Notebook: a minibinder against a polyketide cyclase from Xenorhabdus

Target, polyketide cyclase (possibly one domain of a longer protein): MLTLTFSTSVNAKPSHIWSHYVNFDLRKKWEVDLEYFEFEGEVKTGQYGRMVLSGMPEIRFYLANIEINKEFTDQVNLPQMGMLTFCHQILTDESHMANGIQVSVSFEPEKYLPDSQAVSFFKQVTQDLVETLSRLKAVVEKTETAKLVSVVKPIAFTAGKEA
Binder, starting design, 83 residues: RADGWRRAAEIILEILAFLAARAEQYEDDEDDDEDDPSTVRRKLYQPIRVRFTFKTDDGGELELDVPYEGLPKVVRQFRRELR

The two are predicted to dock like this:
């Protein structure tokens, strides 16, 4: 089994980050190849969803672990290739001042899948994850901070004397 | 047995080298924006950590945890150790 994990710091509320995992319009801001994203029922462990990535057939995913504001883990079983697990985590520390985000991808190849095919596939699946994680960070932090810049205007005080 | 570990290490190296090549590409893209280079470079390459784990069939585990921008150096060191 191959596992690759990327993590970075983030300065945003956990619920704000969470909305970018579960809401299609928000998720496509950081998953740029996402053309369709829908849950078959409630967003909870044991349920399923569907997504379409550019140029690919529809994928049905299984929600392996859902912890609101904390973890979004889905699995895709690919016949003759194996199982992919995508674990998205929102990390908090004791300071509450710095939150992290993390994505882990695990691939369990089918029995007798040649190593060269497993490695090639894993590289293909993981090649854009750094950019994707960086985009998620930028998107969630930008909507938190950009509002402050656009609201403030200088106030000019004029003595207005016509003498 | 030793051959199994060398094969696992070669797989890990192939994946890390692929990621390292992408990491170097990001550094080149930032050189074009010099208004505030330290702030812009930090925004694009915010400290991303990479953890790679490979589990062998006999229960062995190999793990690497490094900054993403440091991958090229780690790959060069790893190649020397495989020789």
């Amino acid at each position: 089994m191959l596992t690759l994990t990327f993590s970075t710091s983030v300065n945003a509320k956990p619920s704000h980050i969470w909305s970018h995992y579960v809401n299609f319009d928000l998720r496509k801001k950081w998953e740029v190849d996402l053309e369709y994203f829908e849950f078959e029922g409630e967003v909870k462990t044991g349920q399923y969803g569907r997504m379409v990535l550019s140029g690919m057939p529809e994928i049905r995913f299984y929600l392996a672990n859902i912890e609101i504001n904390k973890e979004f883990t889905d699995q895709v079983n690919l016949p003759q290739m194996g199982m992919l697990t995508f674990c998205h985590q929102i990390l908090t520390d004791e300071s509450h001042m710095a939150n992290g985000i993390q994505v882990s991808v695990s691939f369990e190849p089918e029995k007798y899948l040649p190593d060269s095919q497993a490695v090639s596939f894993f590289k293909q699946v993981t090649q854009d994850l750094v950019e994707t994680l960086s985009r998620l960070k930028a998107v969630v932090e930008k909507t938190e901070t950009a509002k402050l810049v656009s609201v403030v205007k200088p106030i000019a005080f004029t003595a207005g004397k016509e003498a | 047995r030793a051959d199994g570990w060398r094969r696992a290490a070669e797989i890990i190296l192939e994946i890390l080298a692929f990621l390292a090549a992408r990491a170097e590409q990001y550094e080149d893209d930032e050189d074009d924006d010099e208004d505030d280079p330290s702030t812009v470079r930090r925004k694009l390459y915010q400290p991303i950590r990479v953890r790679f784990t490979f589990k062998t069939d006999d229960g062995g585990e190999l793990e690497l945890d490094v900054p993403y921008e440091g991958l090229p150096k780690v790959v060069r060191q790893f190649r020397r150790e495989l020789r």

The site on the target combined a strand and a helix. The strand ran from Met1 to Ser9 and offered greasy side chains at Leu2, Leu4 and Phe6. The helical part, from Asp115 to Ala138, mixed greasy residues (Val119, Phe122, Val130) with charged ones (Asp115, Lys123, Asp128, Glu131, Lys137). In the starting design, binder strand 1 paired with the target strand through backbone hydrogen bonds from Arg49, Arg51, Thr53 and Lys55 to the target's Ser7, Thr5, Thr3 and Met1. The binder residues in between, Ile48, Val50, Phe52 and Phe54, met the target's greasy side chains. Binder helix 1 lay along the target helix, with Ile11 and Ile15 in greasy contacts and Arg7, Glu14 and Arg22 in salt bridges. The structures, and every rise, fall or flat result below, are computed estimates, not measurements, and whether any of these designs really binds is unknown.

Step 1 tried Pro47 to Gln, in binder helix 2. Once this mutation was made, binding was predicted to increase relative to the starting design, so the variant became the template. Pro47 had made one backbone hydrogen bond to the target's Thr8. Gln47 kept it and added hydrogen bonds to the target's Ser9 and Lys137. The likely reason is that glutamine has a polar side chain able to hydrogen bond, which proline lacks. Nearby, the binder's Tyr45 and Ile48 gained contact with the target's Val130, while Leu19 lost its contact with the target's Phe6 and Arg51 its hydrogen bond to Gln102.

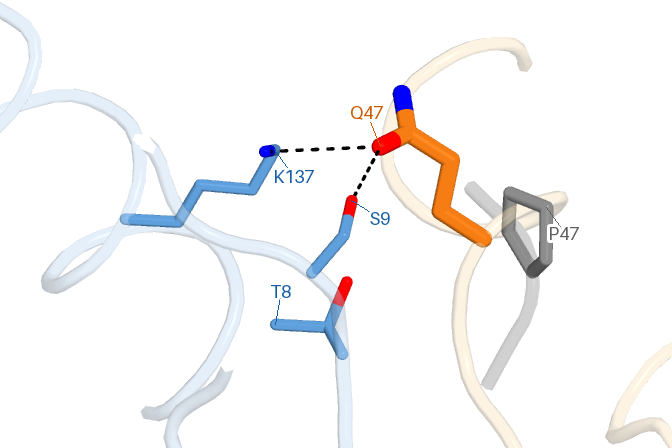
Close-up of Pro47 to Gln, with the old side chain in gray, the new one in orange and the target's Thr8, Ser9 and Lys137 in blue. In every panel, a dashed line is a polar contact in that particular model; some don't hold up in repeat predictions, and the text doesn't count them.

Step 2 tried Ser38 to Asp, also in helix 2. Ser38 to Asp: no real change in predicted binding, and the template stayed as it was. Neither the serine nor the aspartate held a steady contact with the target, so the added negative charge probably had little to act on. The one recorded difference lay elsewhere, where the binder's Ile15 lost its contact with the target's Val119.

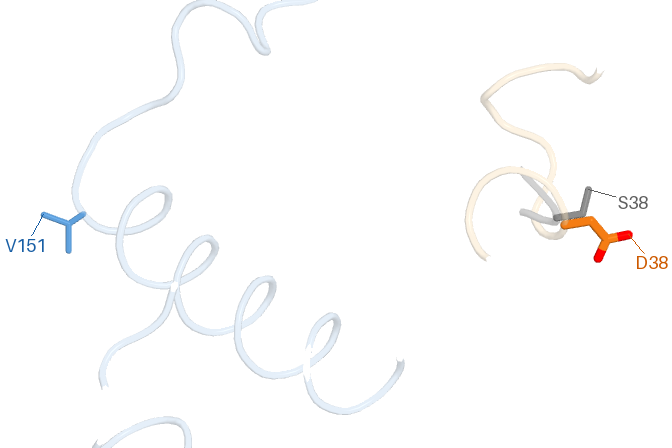
Close-up of Ser38 to Asp, with the target's Val151.

Step 3 tried Arg22 to Lys, in helix 1. Arg22 to Lys, predicted call: no clear difference, so the template was kept. Arg22 had made a hydrogen bond to the backbone of the target's Gln127, lain against that residue and formed a salt bridge with Asp128. Lys22 kept only slight contact with both. Lysine carries the same positive charge, which may have softened the loss, although the contacts alone would have suggested a penalty. The binder's Leu19 regained its contact with the target's Phe6.

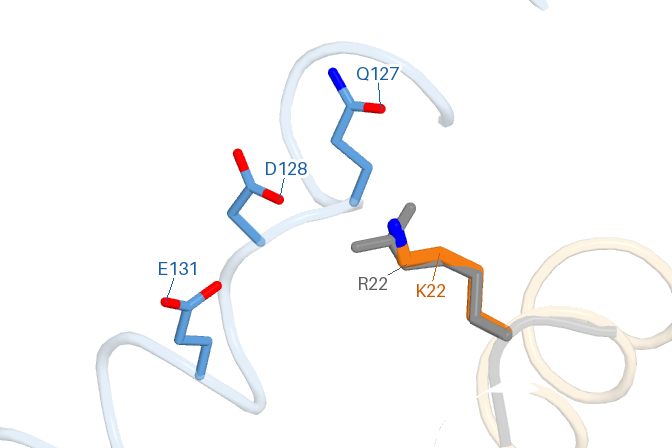
Close-up of Arg22 to Lys, with the target's Gln127, Asp128 and Glu131.

Step 4 tried Ile15 to Thr, in the middle of helix 1. With this mutation included, the binder was predicted to track the template closely, and the template did not change. Ile15 had nestled among the target's Leu2, Val119 and Phe122, and the smaller, more polar Thr15 kept only Phe122. Two neighbors also lost ground: the binder's Ile48 left the target's Phe6, and Phe52 left Leu2. The contacts do not explain why so much lost greasy surface cost so little in the prediction.

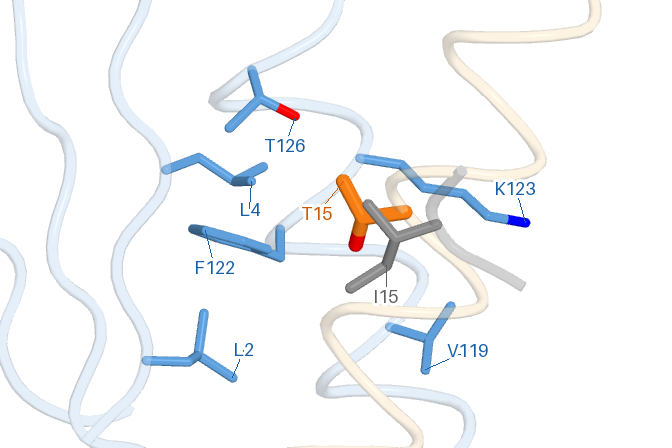
Close-up of Ile15 to Thr, with the target's Leu2, Leu4, Val119, Phe122, Lys123 and Thr126.

Step 5 tried Arg7 to Asn, near the start of helix 1. Once this mutation was made, binding was expected to stay about level with the template, which was retained. Arg7 had formed a salt bridge with the target's Asp115. Asn7 has no charge, so it could not replace that bridge, and it found no steady contact of its own. The flat result suggests that this charge pair contributed little to the predicted binding.

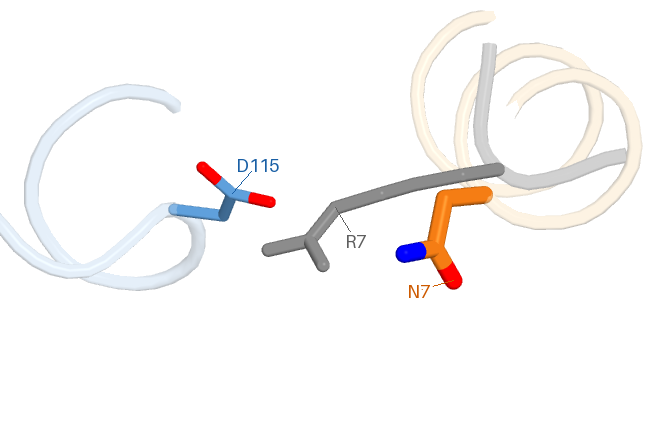
Close-up of Arg7 to Asn, with the target's Asp115.

Step 6 joined Tyr26 to Arg, in helix 1, with Lys55 to Arg, in strand 1. The pair together: about the same predicted binding, and no new template. Tyr26 had no steady target contact in this template, whereas Arg26 formed a salt bridge with the target's Glu131, as opposite charges would allow. At the other site, Lys55 had made backbone hydrogen bonds with the target's Met1, and Arg55 kept only slight contact there. A gain at one position may have offset a loss at the other, but the pair cannot show this.

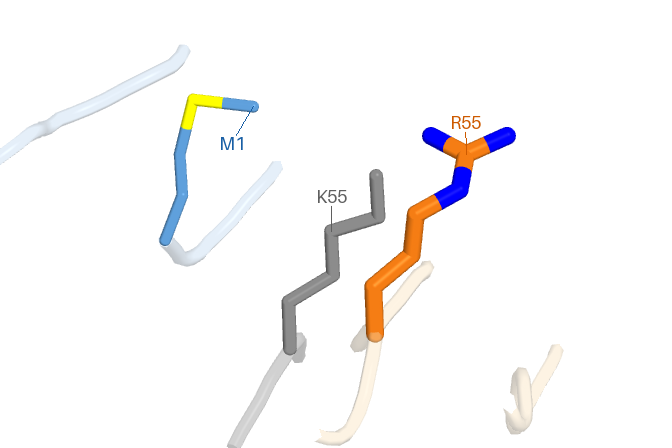
Close-up of Lys55 to Arg, with the target's Met1.

Step 7 tried Ile48 to Thr, in the loop leading into strand 1. Ile48 to Thr, predicted call: far worse, so the template stood. Ile48 had touched the target's Phe6, Thr8 and Val130. Thr48 still reached Phe6 and Val130 but lost Thr8. Threonine is smaller and more polar than isoleucine, which probably suits this greasy patch less well. Other contacts slipped too: the binder's Ile15 left the target's Val119, Arg22 no longer lay against Gln127, and Gln47 lost its hydrogen bond to Lys137.

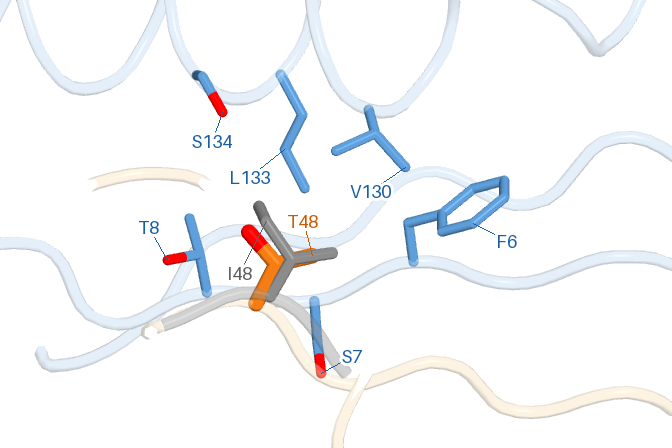
Close-up of Ile48 to Thr, with the target's Phe6, Ser7, Thr8, Val130, Leu133 and Ser134.

Step 8 tried Lys55 to Arg on its own. With this mutation included, the binder was predicted to perform about as well as the template, which remained in place. Arg55 kept the backbone hydrogen bonds with the target's Met1 that Lys55 had made. Because the charge was also unchanged, a flat result is unsurprising. Away from the site, the binder's Leu19 gained contact with the target's Phe6, and Ile11 lost contact with Asp115.

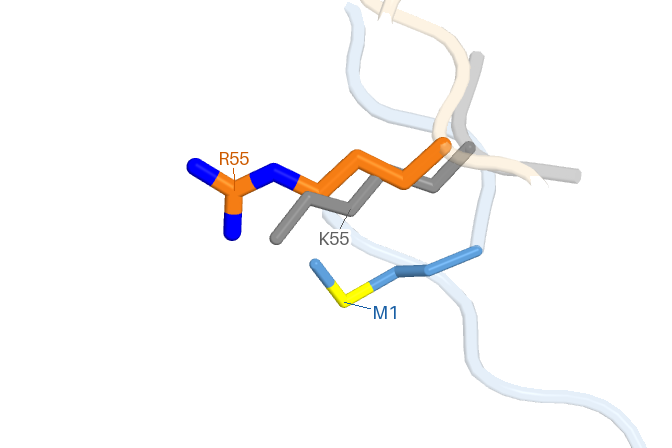
Close-up of Lys55 to Arg, with the target's Met1.

Step 9 combined Arg22 to Lys, Gln47 to Met and Arg49 to Gly. Once all three mutations were in, binding was expected to decrease greatly relative to the template, and none was carried forward. Met47 lost the hydrogen bonds to the target's Thr8, Ser9 and Lys137, keeping only slight contacts around them. Methionine's side chain is a poor substitute for glutamine's in hydrogen bonding, which may be part of the reason. Gly49 kept its backbone pairing with the target's Ser7, and Lys22 kept its hydrogen bond to the backbone of Gln127 but lost the salt bridge with Asp128. Arg22 to Lys had been about neutral alone, so suspicion falls on the other two, which this step cannot separate.

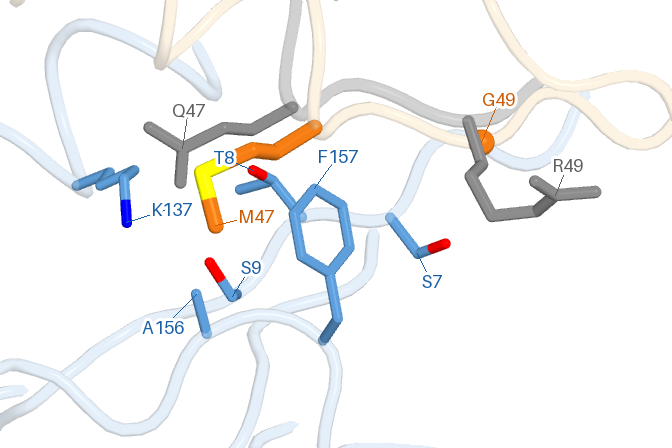
Close-up of Gln47 to Met and Arg49 to Gly, with the target's Ser7, Thr8, Ser9, Lys137, Ala156 and Phe157.

Step 10 joined Pro37 to Val, in helix 2, with Phe52 to Met, in strand 1. The pair together: a better binder by prediction, and it became the new template. Position 37 had only slight contact with the target's Val151 before and after. Phe52 had rested against the target's Leu2 and Leu4, and Met52 kept Leu4 alone, while the binder's Leu19 regained Phe6. Methionine is greasy but more flexible than phenylalanine, which may suit this surface. Still, the contacts do not clearly explain the gain, and neither mutation can claim it alone.

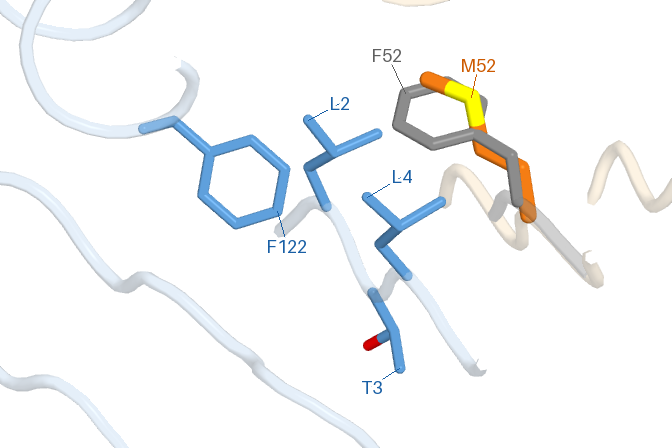
Close-up of Phe52 to Met, with the target's Leu2, Leu3 position (Thr3), Leu4 and Phe122.

Step 11 joined Leu44 to Thr, in helix 2, with Lys55 to Tyr, at the end of strand 1. The pair, predicted call: worse, so the template was left alone. Thr44 still lay against the target's Ser134 and Lys137, as Leu44 had. Tyr55 made side-chain contact with the target's Met1 but lost the backbone hydrogen bonds there. Further along, Gln47 lost its backbone hydrogen bond to the target's Thr8, Ile48 lost contact with Thr8, and Arg51 with Thr5. The lost hydrogen bonds may account for the drop, but which mutation was responsible stays open.

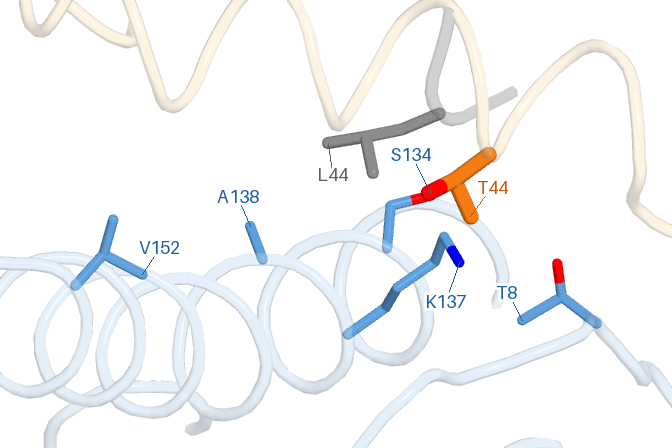
Close-up of Leu44 to Thr, with the target's Thr8, Ser134, Lys137, Ala138 and Val152.

Step 12 tried Phe54 to Tyr, in strand 1. With this mutation included, the binder was predicted to stay about level with the template, which was kept. Phe54 had rested against the target's Leu2. Tyr54 did the same and also touched Met1. Tyrosine keeps the aromatic ring and adds a hydroxyl group, so the greasy contact could survive, and the extra touch brought no clear predicted benefit.

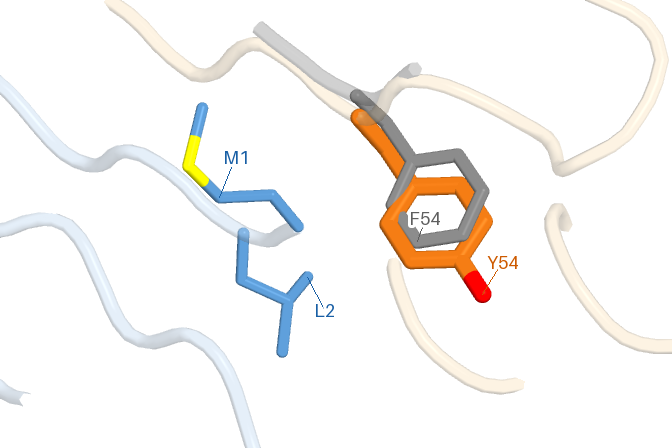
Close-up of Phe54 to Tyr, with the target's Met1 and Leu2.

Step 13 joined Ile11 to Val, in helix 1, with Tyr68 to His, in helix 3. Once both mutations were made, binding was expected to fall far below the template, and neither was carried forward. Val11 kept the target's Val119 but lost Asp115. His68 still lay against Val130, as Tyr68 had, and the binder's Leu44 lost its contact with Ser134. Both new side chains are smaller, which may have weakened the fit, but the listed contacts changed too little to explain so large a drop. Nor can the blame be divided between them.

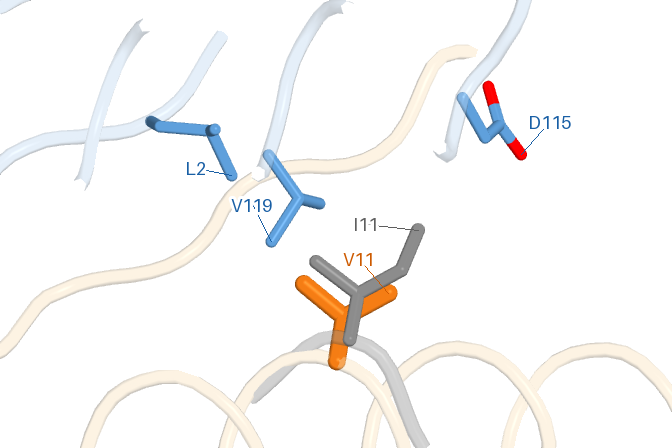
Close-up of Ile11 to Val, with the target's Leu2, Asp115 and Val119.

Step 14 combined Leu19 to Gln, in helix 1, with Val50 to Ile and Phe54 to Tyr, both in strand 1. The three together: a better binder by prediction, and they became the new template. Leu19 had lain against the target's Leu4 and Phe6. Gln19 kept Leu4, lost Phe6 and formed a hydrogen bond to the backbone of Thr126. Ile50 touched both Leu4 and Phe6, where Val50 had reached only Phe6, plausibly because isoleucine is larger. Tyr54 kept its contact with Leu2. Met52 gained Thr3 and Phe122, although the binder's Asp57 now sat near the target's Glu108, a pairing of like charges. Phe54 to Tyr had been about neutral alone, so the gain probably owes more to the other two, whose shares are unknown.

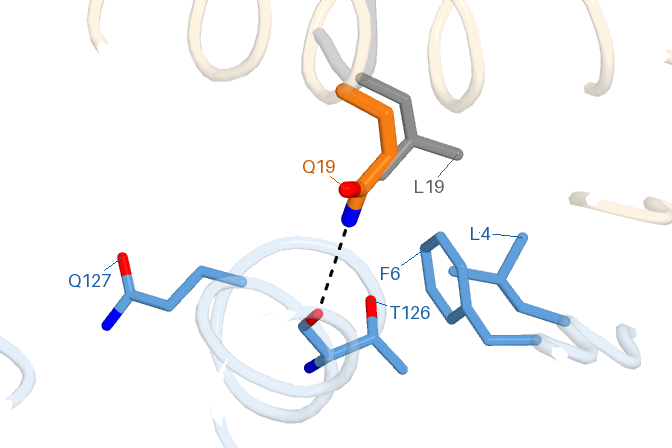
Close-up of Leu19 to Gln, with the target's Leu4, Phe6, Thr126 and Gln127.

Step 15 joined Tyr26 to Met with Glu27 to Leu, neighbors in helix 1. The pair, predicted call: no clear difference, and the template held. Tyr26 had made a hydrogen bond to the target's Glu131 and rested against it. Met26 lost the hydrogen bond but touched both Val130 and Glu131, so greasy contact may have made up for the lost polar one. Position 27 had no steady target contact with either residue.

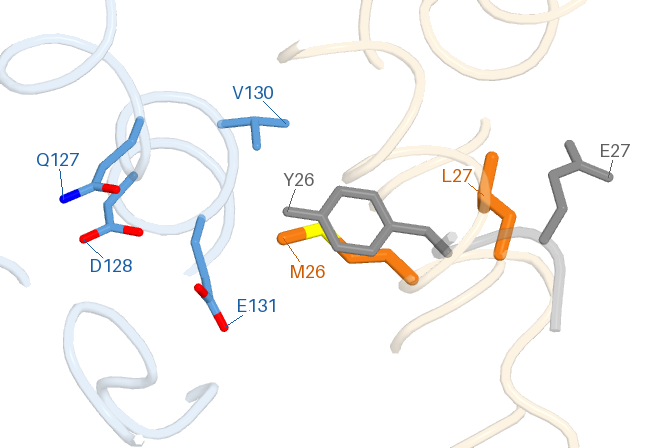
Close-up of Tyr26 to Met and Glu27 to Leu, with the target's Gln127, Asp128, Val130 and Glu131.

Step 16 joined Tyr26 to Gly, in helix 1, with Tyr45 to His, in helix 2. With both included, the binder was predicted to keep pace with the template, which again stayed put. Gly26, with no side chain to offer, lost all steady contact. Tyr45 had lain against the target's Val130 and Ser134, and His45 instead made a hydrogen bond to Glu131. The binder's Arg41 also formed a salt bridge with Glu131. These new polar contacts may have compensated for the lost ones.

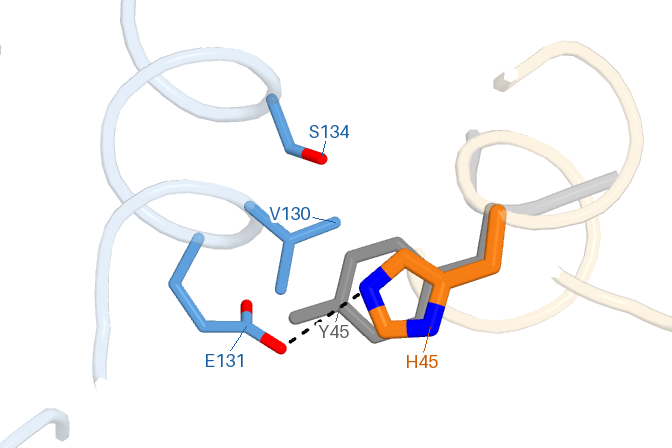
Close-up of Tyr45 to His, with the target's Val130, Glu131 and Ser134.

Step 17 tried Ile50 to Trp, in strand 1. Once this mutation was made, binding was expected to decrease greatly relative to the template, so it was not adopted. Trp50 still lay against the target's Leu4 and Phe6, as Ile50 had. Its neighbors fared less well: Gln19 lost contact with Leu4, and Met52 lost Leu2 and Thr3, though Ile48 gained Thr8. Tryptophan is much bulkier than isoleucine, and the likely reason is that it disturbed the contacts around it.

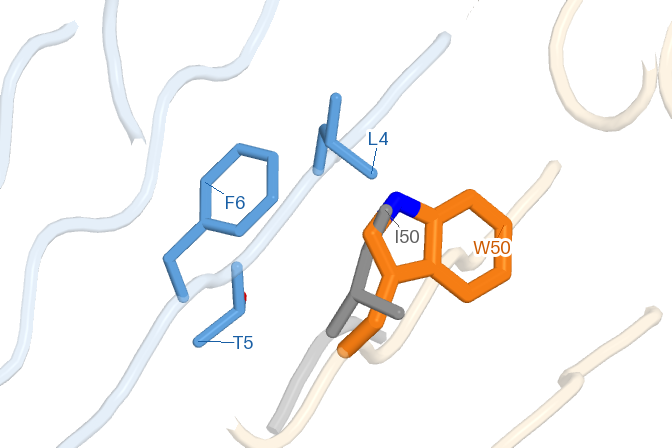
Close-up of Ile50 to Trp, with the target's Leu4, Thr5 and Phe6.

The best design overall was therefore the template from step 14, carrying Leu19 to Gln, Pro37 to Val, Pro47 to Gln, Val50 to Ile, Phe52 to Met and Phe54 to Tyr. It was predicted to bind far better than the starting design, with a confidently modelled interface.

Binder, final design: RADGWRRAAEIILEILAFQAARAEQYEDDEDDDEDDVSTVRRKLYQQIRIRMTYKTDDGGELELDVPYEGLPKVVRQFRRELR

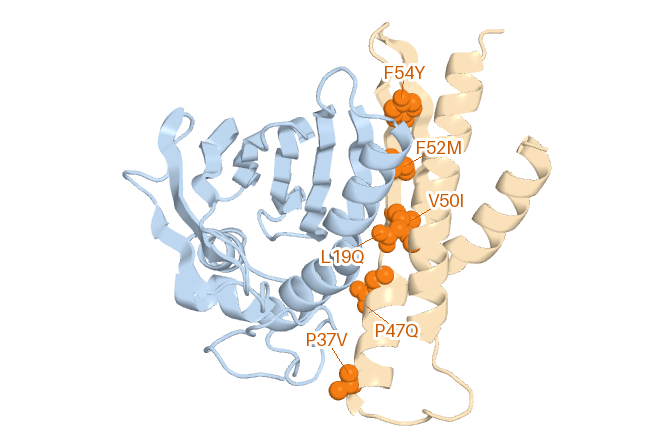
The whole final complex, with the target in pale blue, the binder in pale orange and the side chains that differ from the start as orange spheres.

What the predictions favor for this target is a binder strand paired with the strand from Met1 to Ser9, with greasy side chains of the right size between the pairing residues. Position 48 wants isoleucine, since threonine alone was predicted to cost a great deal. Position 50 wants a mid-sized aliphatic residue: isoleucine arrived in a favorable combination, and tryptophan alone was far worse. Methionine at 52 also came with a gain, though never tested by itself. At position 47, glutamine is the best supported choice, with its hydrogen bonds to the target's Ser9 and Lys137.

On the helical side, glutamine at 19 looks promising for its hydrogen bond to the backbone of Thr126, again with shared credit. Ile11 and Tyr68 are best left alone until tested separately. Charge pairs with the target's acidic residues seem optional: losing the one at Arg7 or weakening the one at Arg22 changed little. Positions 15, 26 and 38 also tolerated change, and 54 accepted either aromatic residue. Position 55 took arginine readily, but tyrosine there came with a loss in company. The things to avoid are a small polar residue at 48, a bulky ring at 50 and, more tentatively, trading away the hydrogen bonds at 47.